Interviewer: The target is a DUF2493 domain-containing protein from Pseudomonadota.

Target sequence: MRLLICAGRHYADSGHCRRVLDAFQRAHPVRVLIHGGNRHLGGEIEEWAREQGIDLVRYPPNWQRHGKSAERLRNHFMLRDSRPDVVIALPGGEDTEELLAQARAAGLQTLSLATPNTTHPL

Starting nanobody sequence: QLQLVESGGGLVQPGGSLRLSCAASGFTDDDSFDAWVRQPHGKGLEYIATISGNGGSTWYSDSVKGRFTISRDNAKNTLYLQMNSLKPEDTAMYYCARLVFSPDGPPPLYKGQGTQVTVSS

Structure prediction before any mutation:
């Protein structure tokens, strides 16, 4: 599976991030991990990928060239270029919601952990 | 309330086929990842097939690849497992399961009570 993972810029819970990734690896093995270079978790995501022996693709924003549009333009390119099977959003805000909106518009499977729009687990 | 109810198990001869069904209720969207898992008597749980909520991504364990097919009907909120070319080693309790992710906890695996499949001469 080609998995894209994102998180809000202030999300820093590496333990939660690892548990989500580990659960996916057990249930639906990841072959390619795609991410946009979250400041707090980028290193953890990459270390996890190395430990699993899976391919890693990073799409950093070009702040210098695009300024305020850098993340939106990166998200558009990342989704088209990396062709993920699934997009997971760890907790965040408007930044993760923008990526999810683009992913849904492209017909991609999304999993959002950012809002309570799921039913209660048993 | 979230409920998963498996059905369609039974006794079958080697080489036979079965179709398992899983009725899901209490879910409000398609942001999900569903699985069939099995547990042979006295052994641990094994993931055998998974499917994304939109049906676009599937995975099979090597033990069932080419023989089993996972599918879903989102209009009926139902998950299926078509099992062909059944072998005695496929004898197990079969569960449908859903990975449910939360903002502040580990992603729990929710499963039903299971349906028994027995492959025996």

Designer: All structures and binding effects here come from computation rather than measurement.

Interviewer: What does F33Q do to the nanobody?

Designer: Binder F33 rests against target M1, F24, H28 and V86. The mutation is strongly disfavored by the calculation. No reliable bound arrangement emerges, probably because a polar amide is a poor substitute for an aromatic ring on this largely hydrophobic patch.

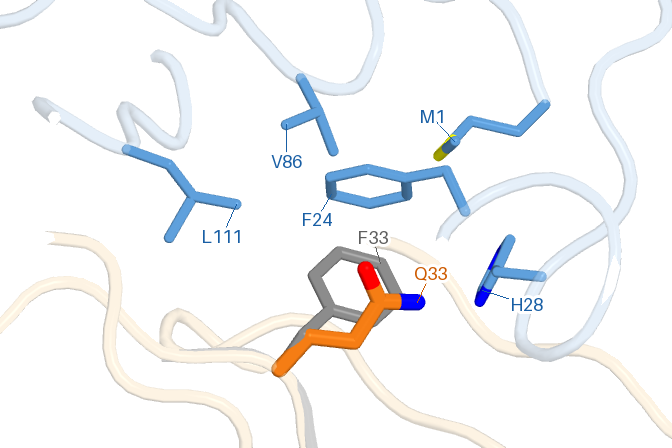
F33Q laid onto the parent's pose, with the old side chain gray, the new one orange, and target M1, F24, H28 and V86 blue. In every panel, a dashed line is a polar contact in that particular model; the text follows the consensus of the predictions, so the two can differ.

Interviewer: How about P103S?

Designer: Binder P103 only grazes target H16, P91 and L113. With serine, the modelled interaction gets much weaker, and the binder's placement becomes uncertain. Such light contacts hardly explain that, but proline's rigidity may hold the binding loop in shape.

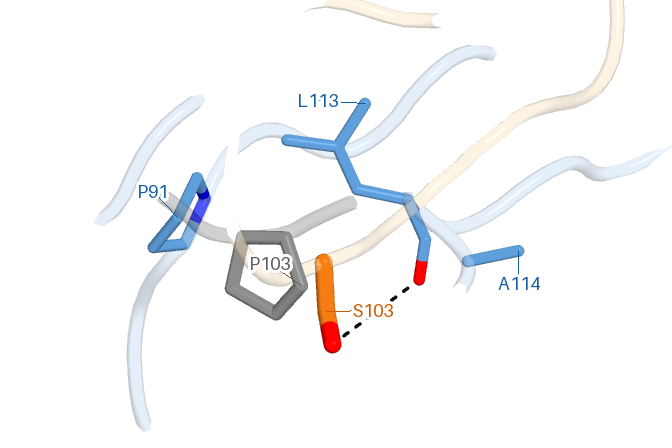
P103S beside target P91, L113 and A114.

Interviewer: And D31N?

Designer: Binder D31 forms a salt bridge with target R104, hydrogen bonds to T110 and lies against L111. Asparagine is predicted to boost binding, so it enters the parent sequence. It keeps the L111 contact and bonds to the backbone of target S112, while binder T50 stops packing against target H28. Unlike aspartate, the amide can donate hydrogen bonds, which may suit this strand.

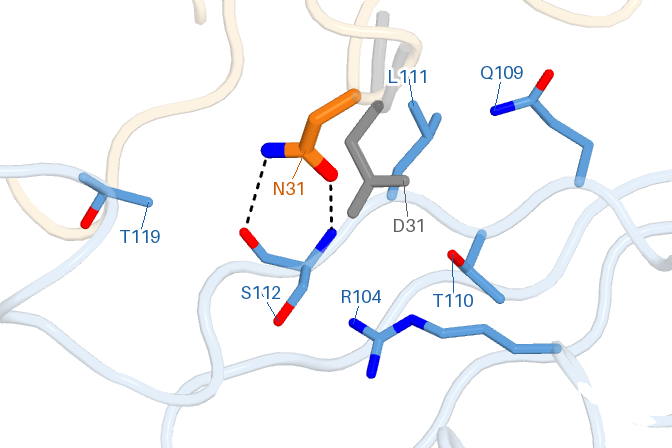
D31N with target R104, T110, L111 and S112.

Interviewer: What happens with S57M?

Designer: Binder S57 hydrogen bonds to target H28. Methionine is computed to be highly unfavorable, leaving no trustworthy model of the complex. Losing the hydroxyl and adding bulk could both contribute.

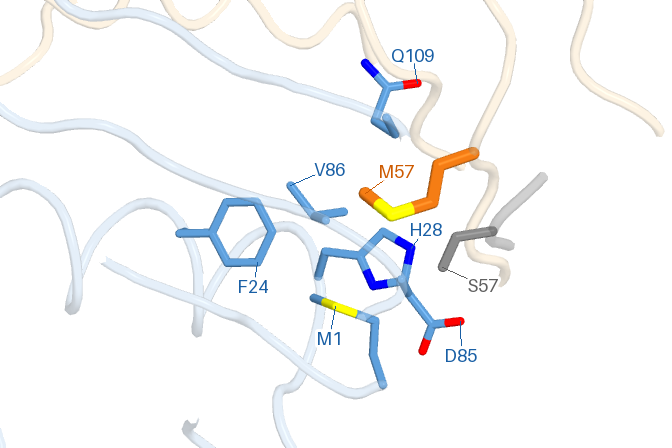
S57M near target M1, H28, D85 and V86.

Interviewer: What about N54Y?

Designer: Binder N54 leans on target Q109 and bonds to it through its own backbone. This candidate is predicted to diminish binding sharply, and its contacts cannot be assigned. Asparagine adopts turn geometries that tyrosine tolerates less well, so the loop may be distorted.

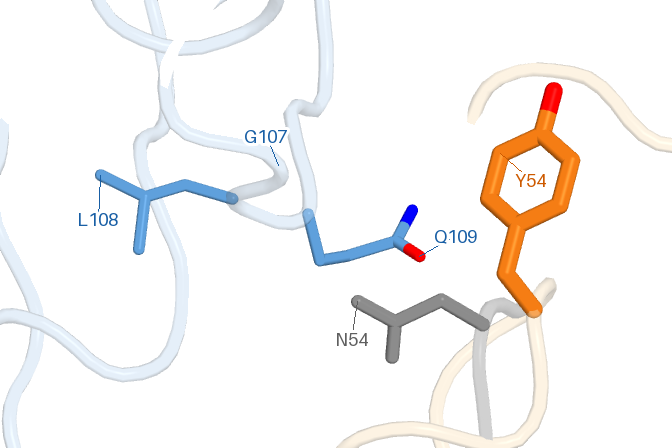
N54Y alongside target G107, L108 and Q109.

Interviewer: How does N31S fare?

Designer: Binder N31 touches target L111 and bonds to the S112 backbone. The calculation heavily disfavors serine and finds no convincing placement. Its hydroxyl may be unable to reproduce the amide's bonding geometry.

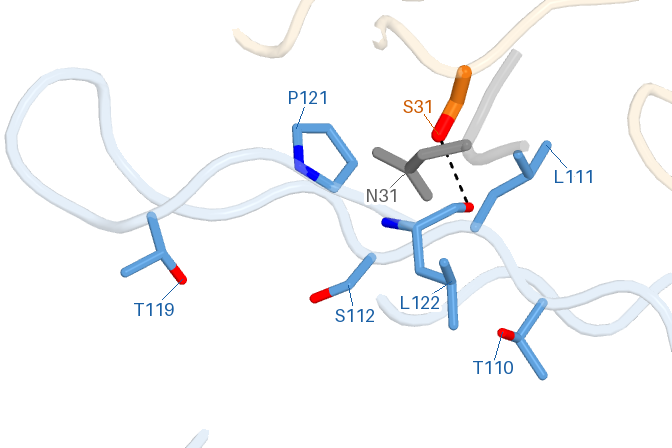
N31S with target T110, L111 and S112.

Interviewer: And the pair N31G+P106D?

Designer: Binder N31 has those same contacts, and P106 sits against target R19. Together the mutations are computed to be unfavorable. G31 trades the asparagine's contacts for a backbone bond to target Q109, binder D30 loses its bond to Q109, and D106 only brushes R19 despite their opposite charges. Binder T50 regains packing with target H28. Either mutation could be responsible.

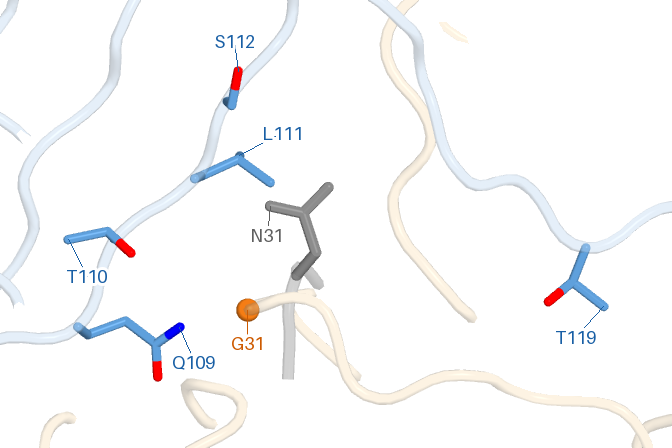
N31G with target Q109, L111 and S112.

Interviewer: What comes of D29S+G56R?

Designer: Neither binder residue has a steady target contact beforehand. The modelled interaction gets stronger, and both mutations join the parent sequence. R56 hydrogen bonds to the backbone of target G107, while S29 skims N117 and T118. Binder F27, T28 and N31 gain contacts with target T119, H120 and N117, respectively, although binder D30 releases target Q109 and binder L99 leaves target A27. Arginine's reach may help, but this candidate cannot separate the two effects.

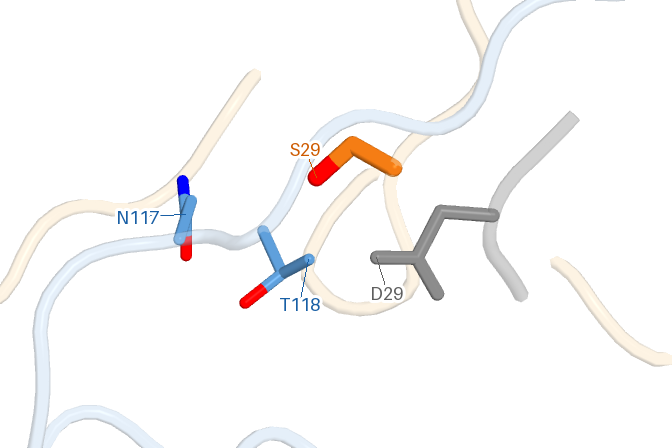
D29S near target N117 and T118.

Interviewer: What does N31D do in this background?

Designer: Binder N31 now bonds to target N117 and the S112 backbone. Aspartate is disfavored by the calculation. It restores the salt bridge to target R104 and bonds to the L111 backbone instead. Among other shifts, binder D30 regains target Q109, while binder T28 loses its backbone pairing with target H120. Again, the neutral amide seems to suit this site better than a charge.

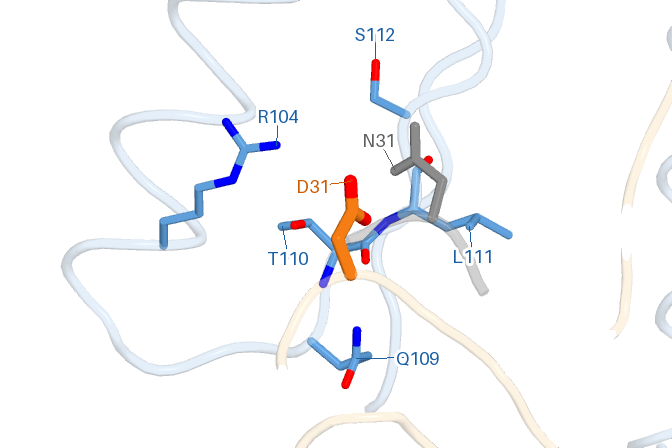
N31D with the old binder laid onto the new pose, showing target R104, L111 and S112.

Interviewer: And R56L?

Designer: Binder R56 reaches the backbone of target G107. Leucine is predicted to diminish binding. It finds no lasting partner, and binder Y47 loses contact with target R26. This suggests that arginine contributes in its own right, through a hydrogen bond that leucine's side chain cannot make.

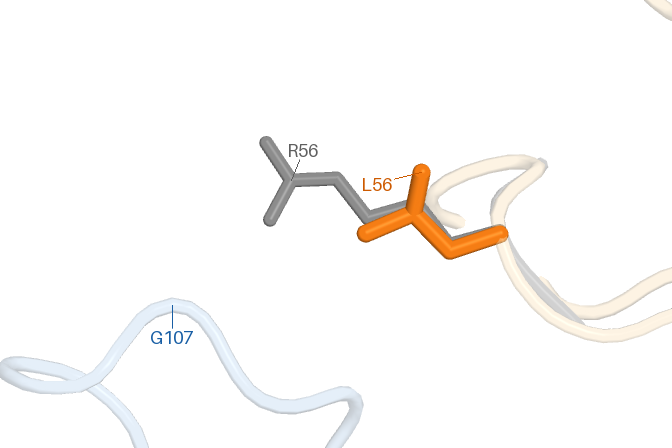
R56L beside target G107.

Interviewer: Where does I51D come out?

Designer: Binder I51 makes only glancing contact with target H28. The modelled interaction becomes far weaker, with no dependable binding geometry. This position usually faces into a nanobody's core, so a charge here may unsettle the neighboring contact residues.

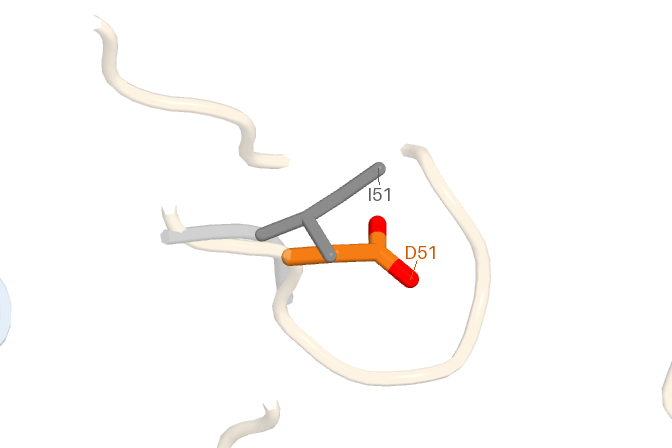
I51D, with no target residue close enough to be drawn.

Interviewer: How about W59I?

Designer: Binder W59 lies across target H28 and P29. Isoleucine is computed to be unfavorable. It touches target M1 instead, and binder F33 picks up target Q109, but binder T50 loses its bond to H28 and its packing against target A27. Binder Y47 also leaves target R26. The broad indole probably helps seat this whole face.

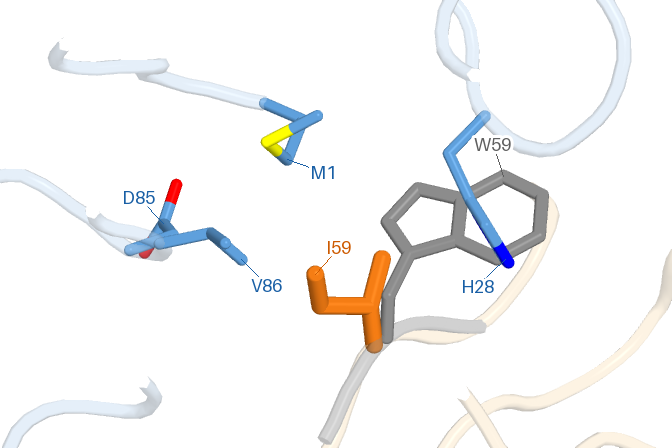
W59I with the old binder laid onto the new pose, showing target M1, H28, D85 and V86.

Interviewer: What is the effect of S32Y?

Designer: Binder S32 lightly brushes target L111. Tyrosine is favored by the calculation and is carried into the parent sequence. Its contact with L111 is also marginal. Binder P107 gains target V20, while binder F27 loses target T119, and the hydrogen bonds to target H120 and N117 disappear. These contacts do not readily explain the gain.

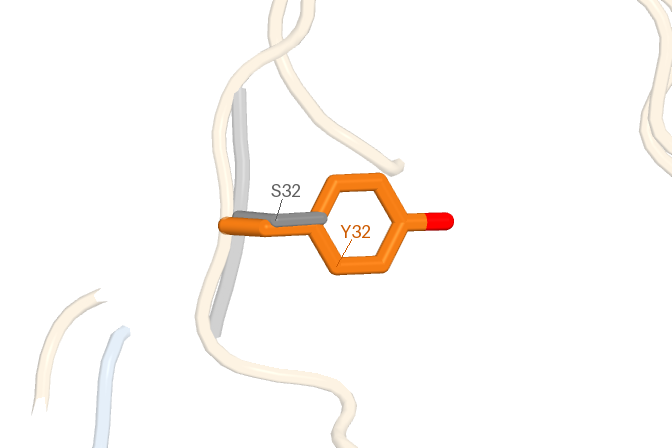
S32Y, with no target residue near enough to show.

Interviewer: What about N31F?

Designer: Binder N31 nestles against target L111 and S112, still bonding to the latter's backbone. A large drop in binding is predicted, and the complex has no well-defined arrangement. Phenylalanine lacks the bonding amide and may crowd the strand.

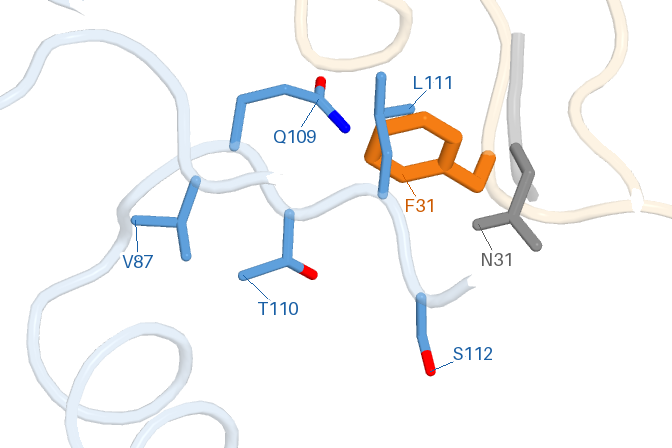
N31F laid onto the parent's pose, with target T110, L111 and S112.

Interviewer: And S52Y?

Designer: Binder S52 sits against target Q109. Tyrosine is strongly disfavored by the calculation, which cannot place the binder with confidence. There is probably too little room for a ring.

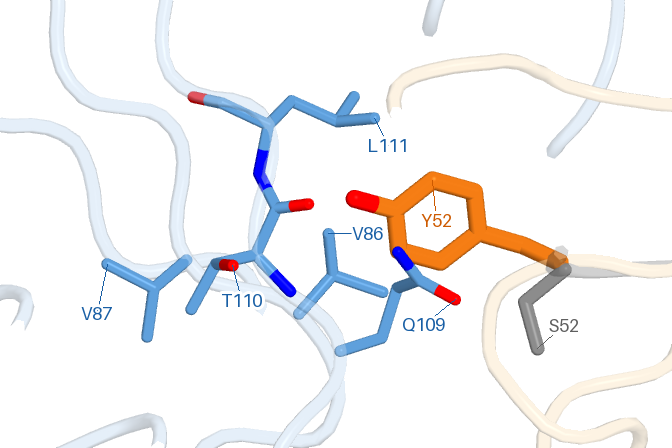
S52Y laid onto the parent's pose, with target V86, Q109 and L111.

Interviewer: How does L99W+F101Y fare?

Designer: Binder L99 touches target A23, and binder F101 fits among target V20, F24, L111 and L113. The pair is computed to be very unfavorable, and no credible complex results. Tryptophan may be too large, or tyrosine's hydroxyl may be buried without a partner, but neither mutation is assessed alone.

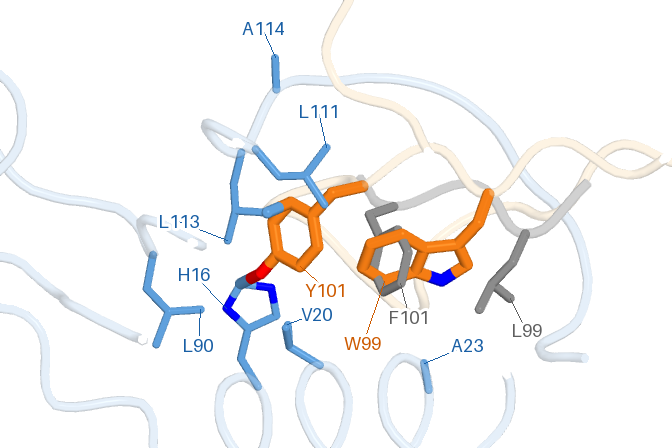
L99W+F101Y with target V20, A23, L111 and L113.

Interviewer: Which candidate is best overall?

Designer: The one carrying D29S+D31N+S32Y+G56R. Its modelled interaction is far stronger than the starting nanobody's, and its interface is predicted with confidence.

Final sequence: QLQLVESGGGLVQPGGSLRLSCAASGFTSDNYFDAWVRQPHGKGLEYIATISGNGRSTWYSDSVKGRFTISRDNAKNTLYLQMNSLKPEDTAMYYCARLVFSPDGPPPLYKGQGTQVTVSS

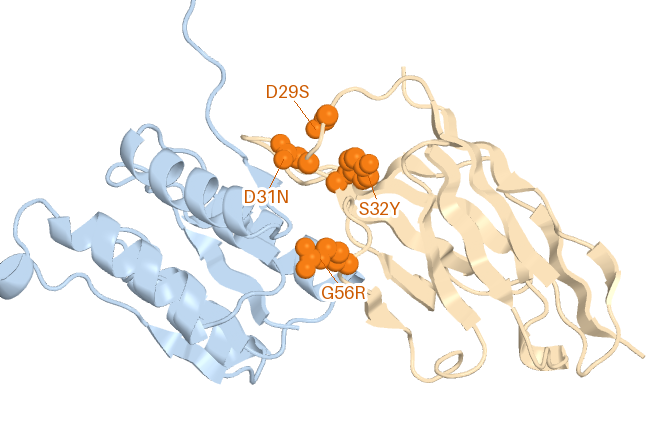
The final complex, with the target pale blue, the binder pale orange, and side chains that differ from the start as orange spheres.

Interviewer: So what does this target want from a binder?

Designer: The predictions favor a hydrophobic center, with binder F33 and F101 covering the patch around target F24 and L111, and the broad ring of binder W59 over target H28 and P29. Around it they favor well-placed polar groups: an amide at binder 31 for the backbone of target S112, arginine at 56 for the backbone of target G107, and a small hydroxyl at 57 for target H28, which binder T50 also bonds to. Binder S52 and N54 are best retained beside target Q109.

They also favor binder Y32, I51 and P103, although direct contacts say little about why. They disfavor bulky replacements at binder 31, 52, 54 and 57, a polar amide at 33, and aspartate at 51 or 31, even when the latter offers a salt bridge.